Variants of a nanobody against a Streptococcus chromosome assembly-related protein

Target sequence: MMNLKYFKSLSLITLLSLSAFAGTYQAKTYADDTTHSSSLNINVKSVEKKLADADKEAEPIYSKMDKIQKRIKTIRADKLTSYEKSLTKKINTLNEKHQQLLETFYSQLGDKRWHSKTEALDLVSKSNLSHSDKSQLNSYFKDYYTYQRELNQKYHNFKKLTRSQENKLKTLTQKADAIYKKHGITKDILKAYYAQKGMKAD

Starting nanobody, numbered sequentially rather than by an antibody scheme: EVQLVESGGGLVQPGGSLTLSCAASGLAFSLYAMAWYRQAPGKKRELVAAITTDTVFVYMDSVKGRFTISRDNAKNSVYLQMNSLRAEDTAVYYCARPRYDIFKPDSWGQGTLVTVSS

Predicted structure:
């Protein structure tokens, strides 16, 4: 029965890579846009027409962005994908091998978390586990962080290879944004539009 | 040309959690809005959550506080963390790529089924 709670090795991998996941998870929000302005009066159909007109004008820009993104995908497939698959498989195999021991270790942590190999090893040393179990966890964390370092280096190299293409995408996004602004699509209008369509900003 | 592939659906008891994943291909992922929609049996497809092009996180009222949308631009992936699941969350969940208007996706995934049943 314990296996049903942990059958998703993805959840266990996500927990064990908190520092990397936390970095990608914290996309910034503009949560201060929760104004209760009752004076912002929009016509939903008028906003929909402005969006449709802007979409039509922006189509050549989105077409260029799609081509650039396709090139980035090709570079990713060539320089990253096989390594990503191999290292992910190694990490999954490592996690599966130690699944019960990892569950026991995590049950002892309460609110404690770690963000590095050194912190993980320190938590193992302070845990209420046998010497044999601590030795296995130390080996697990050393292997895990070796694979993570290799994967992170591959991501770093990929980002270097695609920097020029990402900069082009940034410029094209600014051009697309200018088209929507020219058609009267502002952040406040979009927020009111979303609200009238039943959505809430975070 | 653009492919969106969802995964992570399944059967879960009320109060449980699931993480949905969506792998995207062939698109300017970091600069597009991404969205999760759902369609319950006999109902219209509805927007659940979106990350807009201006990195605003938007949720339907009934899921705000329980669901979290996120993205990993290096992996061209979007996620929906669903906590405190309820029977009314039972639906096929679709990953979608809107451009600017989050209600007008130009690409859809095939869907992943989430069943919340006691």
């Amino acid at each position: 029965m314990m296996n049903l709670k942990y059958f998703k090795s993805l959840s266990l991998i996500t927990l064990l890579s908190l520092s990397a996941f936390a970095g990608t998870y914290q996309a910034k929000t503009y949560a201060d846009d929760t104004t209760h302005s009752s004076s912002l009066n929009i016509n939903v159909k008028s906003v929909e027409k402005k969006l449709a007109d802007a979409d039509k004008e922006a189509e050549p820009i989105y077409s260029k962005m799609d081509k650039i993104q396709k090139r980035i995908k090709t570079i990713r497939a060539d320089k990253l994908t096989s390594y990503e698959k191999s290292l992910t498989k190694k990490i999954n195999t490592l996690n599966e091998k130690h699944q019960q021991l990892l569950e026991t270790f995590y049950s002892q942590l309460g609110d404690k978390r770690w963000h590095s190999k050194t912190e993980a090893l320190d938590l193992v040393s302070k845990s209420n586990l046998s010497h044999s179990d601590k030795s296995q966890l130390n080996s697990y964390f050393k292997d895990y962080y070796t694979y993570q370092r290799e994967l992170n280096q591959k991501y770093h190299n990929f980002k270097k290879l695609t920097r020029s293409q990402e900069n082009k995408l940034k410029t094209l996004t600014q051009k697309a944004d200018a088209i929507y602004k020219k058609h009267g699509i502002t952040k406040d209008i979009l927020k009111a539009y979303y609200a009238q369509k039943g959505m809430k900003a975070d | 040309e653009v492919q969106l592939v969802e995964s992570g659906g399944g059967l879960v008891q009320p109060g449980g959690s699931l993480t949905l994943s969506c792998a995207a291909s062939g698109l300017a992922f970091s600069l597009y809005a991404m969205a999760w929609y759902r369609q319950a049996p006999g109902k219209k497809r509805e927007l659940v959550a979106a990350i807009t092009t201006d990195t605003v996180f938007v949720y339907m009222d009934s899921v705000k506080g329980r669901f979290t949308i996120s993205r990993d631009n290096a992996k061209n992936s979007v996620y929906l963390q669903m906590n405190s699941l309820r029977a009314e969350d039972t639906a096929v969940y679709y990953c979608a790529r809107p451009r600017y208007d989050i209600f007008k996706p130009d690409s859809w995934g095939q869907g992943t089924l989430v069943t919340v049943s006691s």

All structures and outcomes here are computed rather than measured, so read every effect on binding as a prediction.

1. Is the F57R variant better, worse or the same as the starting design at binding the target? Far better, by prediction, and it becomes the working design. In the binder's CDR2, Phe57 and Arg57 make the same backbone hydrogen bond with target Asp202. A positive side chain may suit that acidic neighbour, though no salt bridge appears. The binder also shifts, bringing its Leu27 against target Ile72 and Phe158, so the gain may not be local.

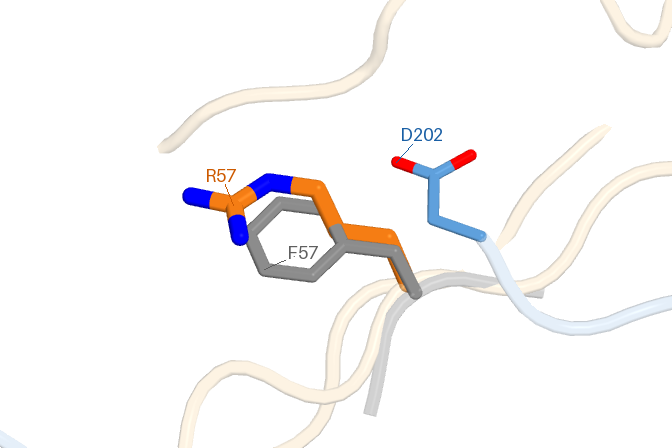
F57R beside target Asp202, with the old binder laid onto the new pose, the old side chain gray, the new one orange and the target residue blue. Each close-up shows one of several predicted models, with close polar atoms joined by dashes; some don't hold up in repeat predictions, and the text doesn't count them.

2. Does A33F make this binder stickier to the target? No, it is predicted to be about equally sticky, and Ala33 stays. This CDR1 alanine has no stable contact, and the larger ring only grazes target Tyr194. As the pose shifts, binder Tyr100 gains hydrogen bonds to target Asp177 and Tyr194 but leaves Leu51 and Ile185, perhaps an even trade.

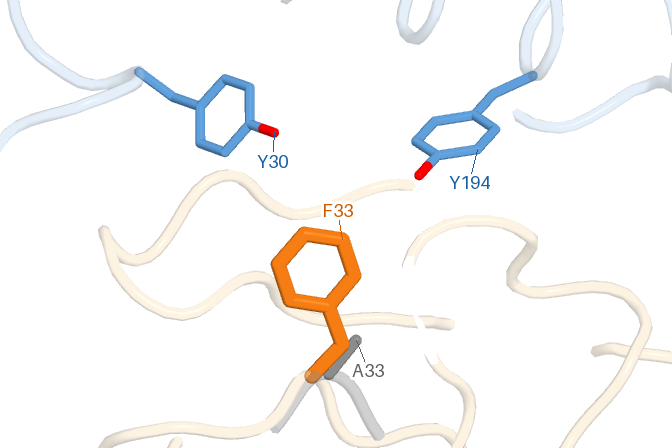
A33F with target Tyr30 and Tyr194.

3. Which way does affinity move with I102M? Sharply downward in the prediction, so the change is dropped. Ile102, in the binder's CDR3, rests against target Tyr194 and hydrogen-bonds to it through the backbone. The methionine variant cannot be placed reliably, leaving no contacts to compare. The site may prefer a compact, branched side chain to a long, flexible one.

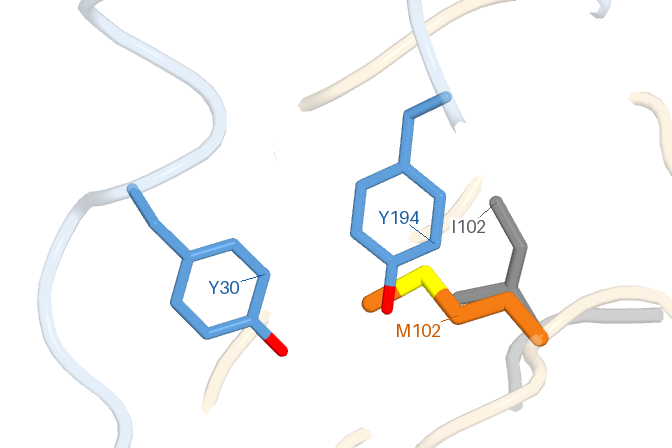
I102M with target Tyr30 and Tyr194.

4. What does L31G do to the binder's affinity? It raises the predicted affinity, and Gly31 joins the working design. Leu31 in CDR1 lies against target Leu169 and Lys170, whereas glycine just brushes Tyr62, Met65 and Thr173. Removing the side chain may let the binder settle more favourably: in the shifted pose, its Tyr32 meets target Tyr62, and its Ser25 and Tyr100 hydrogen-bond to target Lys73 and Asp177, respectively.

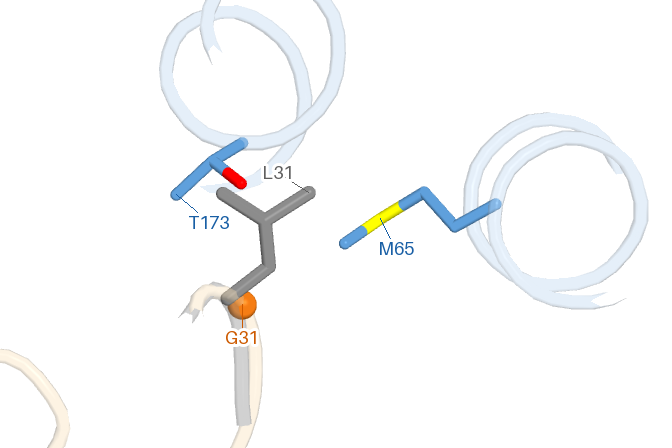
L31G with target Met65 and Thr173, the old binder laid onto the new pose.

5. Could L27F with I102Y boost binding? No, the pair is expected to reduce it greatly, and neither is kept. Binder Leu27 in CDR1 only skims target Asp66 and Gln69, while binder Ile102 sits against target Tyr194 and Met199. With both rings introduced, no dependable pose emerges. Crowding at 102 would fit the methionine result, but the two changes cannot be separated.

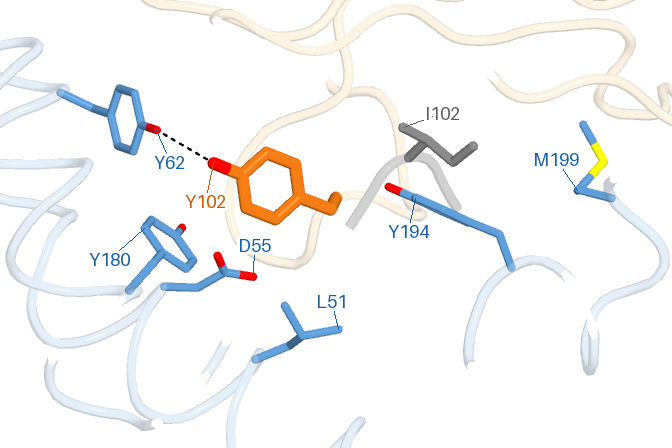
I102Y amid target residues including Tyr180, Tyr194 and Met199.

6. Compared with the working design, does the variant with A33F and P98T bind better? Yes, modelled binding improves, and both changes are carried forward. Binder Phe33 reaches target Leu190, a hydrophobic contact that alanine lacks, and binder Tyr100 regains target Ile185. Position 98 in CDR3 has no lasting contact as proline or threonine, though it could affect loop shape. A33F alone was neutral before Gly31 arrived, so neither change can take sole credit.

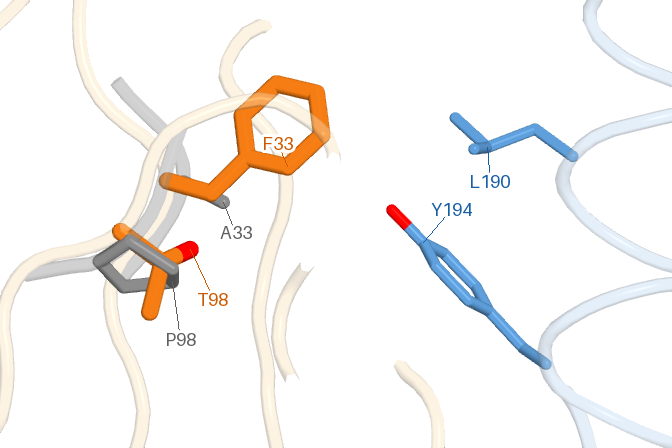
A33F and P98T with target Leu190 and Tyr194.

7. Is the variant with Y100V and F103R better, worse or the same? Far worse, as computed, and it is set aside. In the binder's CDR3, Val100 keeps target Tyr180 and Leu190 and adds Leu51, but loses Ile185 and the hydrogen bond to Asp177. Binder Phe103 nestles among target Tyr193, Tyr194, Lys197 and Met199. Arginine trades much of that packing for a salt bridge to target Glu48 and a hydrogen bond to Tyr193, and brings its charge near the positive Lys197. Losing either ring could be costly.

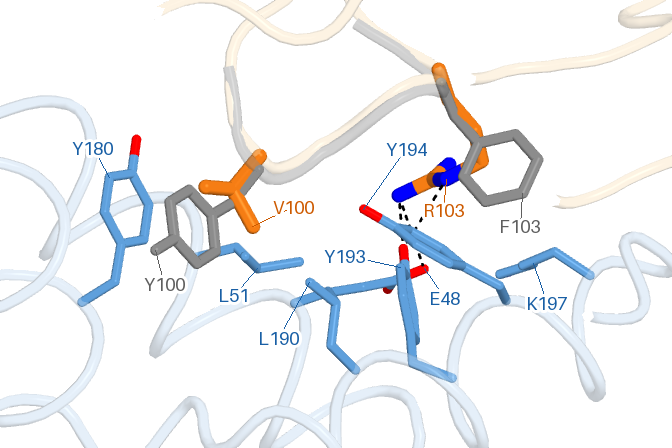
Y100V and F103R with target residues including Glu48, Tyr180, Tyr193 and Lys197.

8. Do V56S and D101N make the binder stickier? No, predicted binding is about equal, and the working design stands. Serine gives up the contact of CDR2 Val56 with target Lys191. In CDR3, Asn101 still touches target Leu51 but loses aspartate's packing and hydrogen bond with Tyr193. These lost contacts appear dispensable.

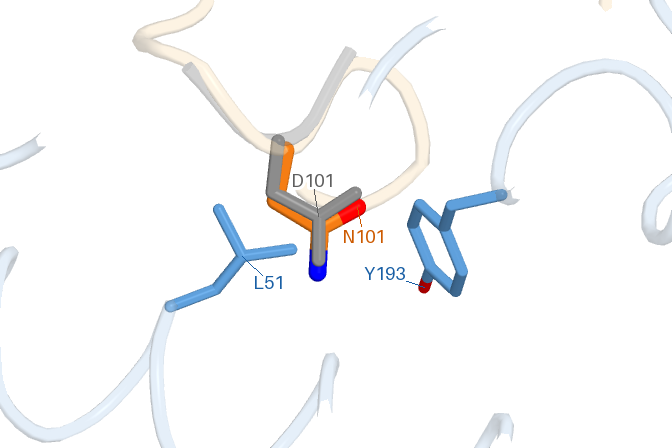
D101N with target Leu51 and Tyr193.

9. In which direction does affinity move with G31T and R99Q? Steeply downward, by prediction, so both are discarded. Arg99 in CDR3 forms a salt bridge with target Glu59 and a hydrogen bond to the Asp55 backbone. Neutral glutamine loses both, staying on target Tyr62 and bonding to Tyr180. Binder Thr31 presses on target Thr173, which glycine only brushes, and the pose shifts. The lost charge is a plausible cause, but bulk at 31 may contribute.

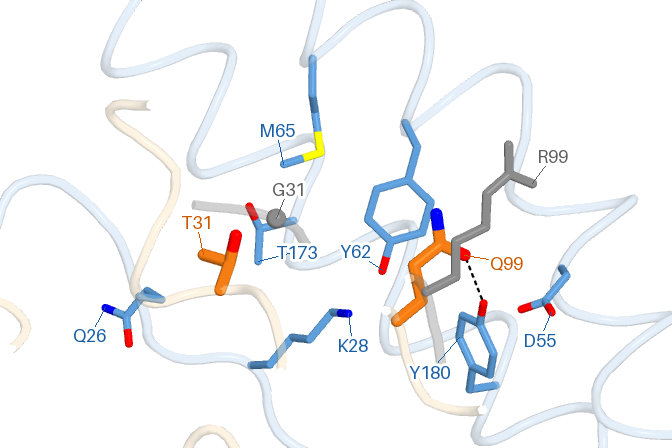
R99Q and G31T with target residues including Asp55, Tyr62, Thr173 and Tyr180.

10. What does T55N do to affinity? Nothing meaningful in the prediction, and Thr55 remains. Neither residue at this CDR2 position makes steady contact with the target, which probably explains why swapping one small polar side chain for another matters little.

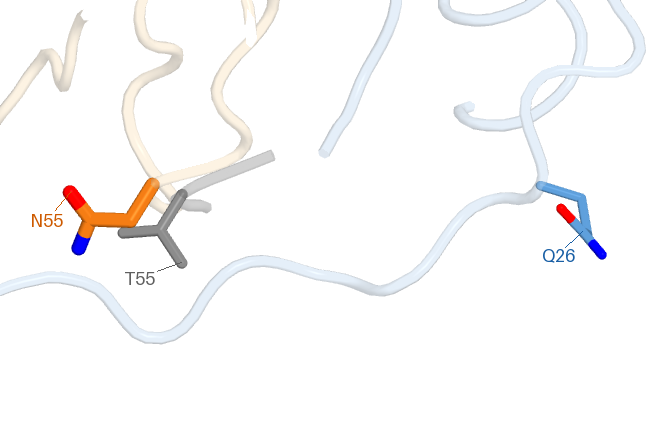
T55N with target Gln26.

11. Could Y100D strengthen the binder's hold? No, it is predicted to weaken it, and Tyr100 stays. The binder's tyrosine hydrogen-bonds to target Asp177 and lies against Tyr180, Ile185 and Leu190. Aspartate keeps target Tyr180, Leu190 and the backbone bond to Tyr194, but loses Ile185 and puts a negative charge beside Asp177, likely turning attraction into repulsion.

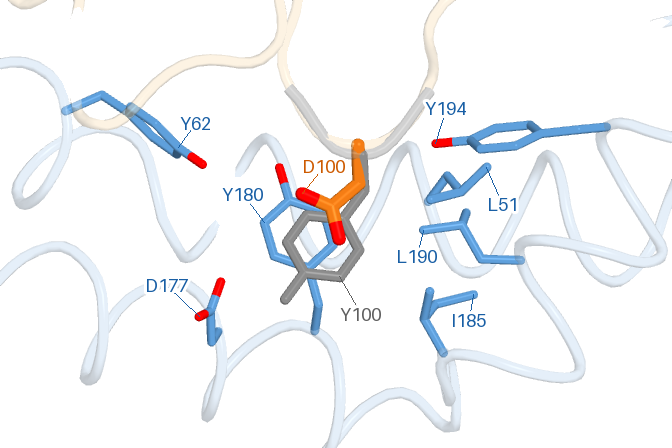
Y100D with target residues including Asp177, Tyr180, Ile185 and Leu190.

12. Against the working design, does binding improve with Y59I and D101L? No, computed binding declines, and neither is adopted. In CDR2, Ile59 keeps tyrosine's backbone bond to target Lys200 and its contact with Asp202. Binder Leu101 still touches target Tyr193 but loses the hydrogen bond to it and the contact with Leu51. That bond seemed dispensable in variant 8, and the contacts do not settle which change is responsible.

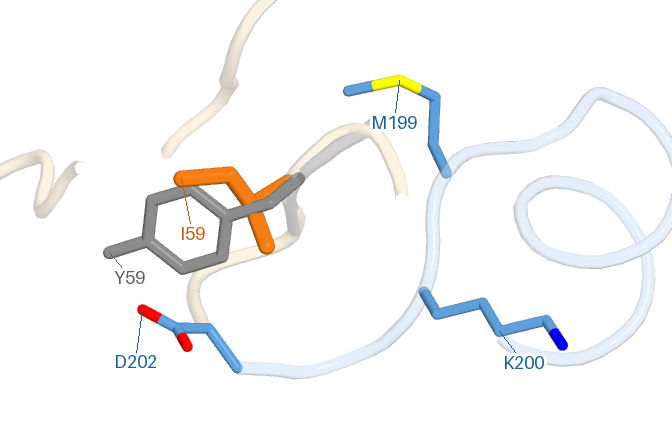
Y59I with target Met199, Lys200 and Asp202, the old binder laid onto the new pose.

13. Is the D101I variant better, worse or the same? About the same, as modelled, so Asp101 is retained. Like asparagine, isoleucine keeps target Leu51 and lets go of Tyr193. This suggests that the binder needs neither a charge nor a side-chain hydrogen bond here.

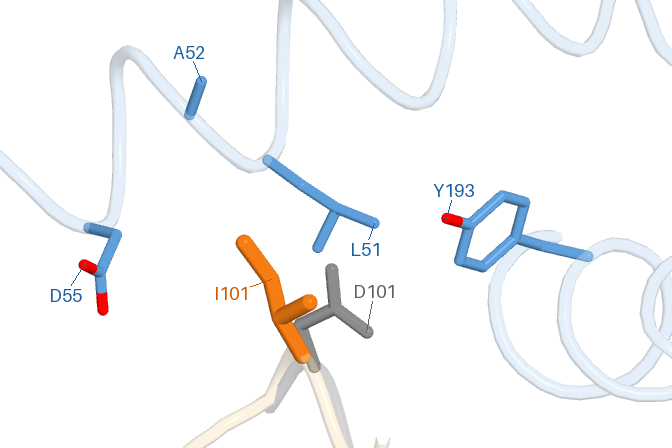
D101I with target Leu51, Ala52, Asp55 and Tyr193.

14. Do G31E and A50M make the binder stickier? No, it is predicted to be much less sticky, and both are dropped. Binder Glu31 lies against target Met65 and Leu169. In CDR2, Met50 meets target Tyr194, whereas alanine only grazes Met199. The pose shifts, and binder Phe33, Val56 and Val58 lose target Leu190, Lys191 and Tyr194, respectively. Extra bulk at either site may push the binder out of place.

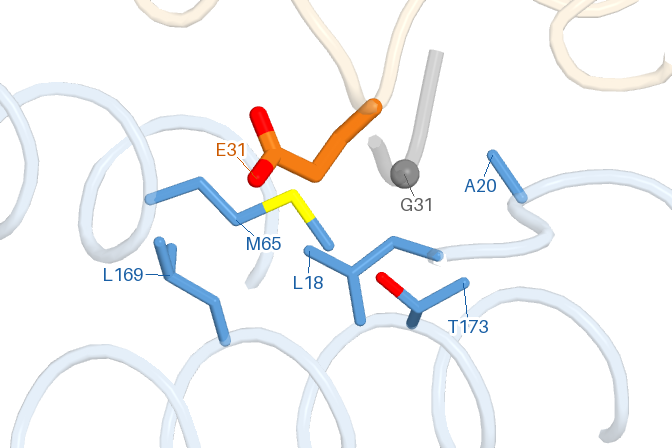
G31E with target residues including Met65, Leu169 and Thr173.

15. Where does affinity move with V56A? Nowhere of note in the prediction, and Val56 stays. Alanine loses the contact with target Lys191, and binder Arg57 loses its backbone bond to target Asp202. As with serine at 56, the valine's contact seems to add little.

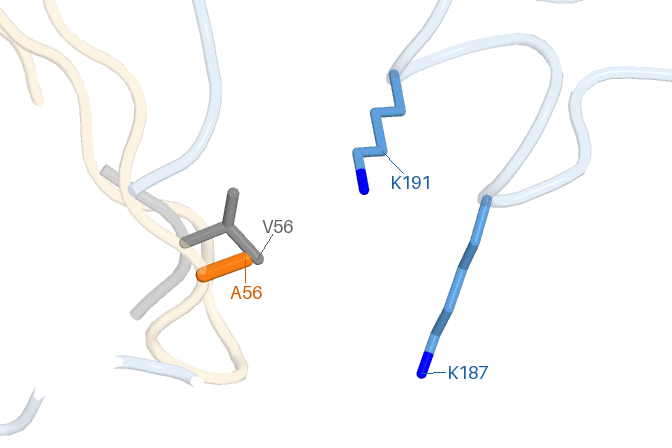
V56A with target Lys187 and Lys191.

16. What does Y100I do to affinity? It lowers the predicted affinity and is not kept. Isoleucine holds on to target Tyr180, Leu190 and the backbone bond to Tyr194, but loses Asp177 and Ile185. The pose shifts, and binder Phe33 leaves target Leu190. Hydrophobicity alone seems insufficient: like valine and aspartate, isoleucine lacks tyrosine's reach and hydroxyl.

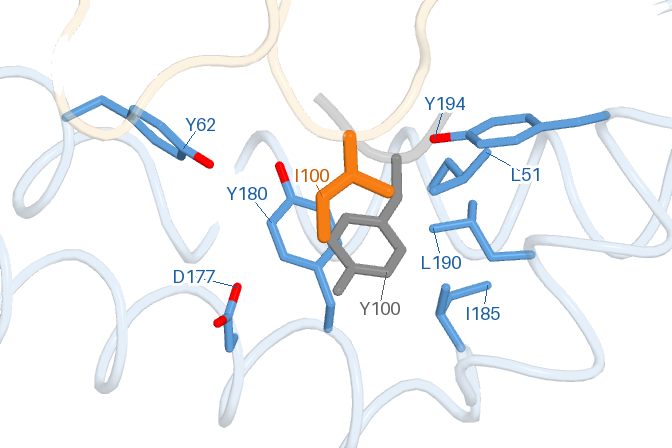
Y100I with target residues including Asp177, Tyr180, Ile185 and Leu190.

The best design overall is variant 6, which carries L31G, A33F, F57R and P98T and is predicted to bind far better than the start: EVQLVESGGGLVQPGGSLTLSCAASGLAFSGYFMAWYRQAPGKKRELVAAITTDTVRVYMDSVKGRFTISRDNAKNSVYLQMNSLRAEDTAVYYCARTRYDIFKPDSWGQGTLVTVSS

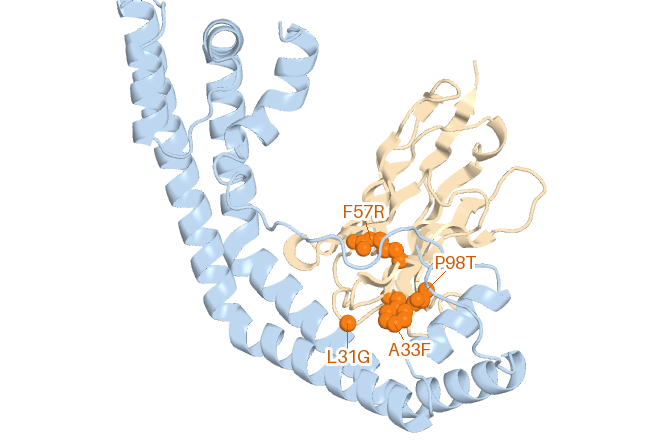
The final complex, with the target pale blue, the binder pale orange and the side chains that differ from the start as orange spheres.

The predictions favor a binder whose CDR3 carries the interface. The clearest preferences are Tyr100, spanning target Asp177 and the hydrophobic patch of Tyr180, Ile185 and Leu190, and a branched Ile102 against target Tyr194. Paired changes also suggest keeping a positive Arg99 by target Glu59 and an aromatic Phe103 among target Tyr193, Tyr194 and Met199.

Elsewhere on the binder, they favor glycine at 31, Phe33 together with Thr98, and arginine at 57, in the CDR2 stretch whose backbone pairs with target Lys200 and Asp202. Binder positions 55 and 56 tolerate the small residues tried, and 101 accepts asparagine or isoleucine. The changes to avoid are a shorter or acidic side chain at 100, methionine at 102 and, less certainly, tyrosine at 102, added bulk at 31 or 50, and Y59I combined with D101L.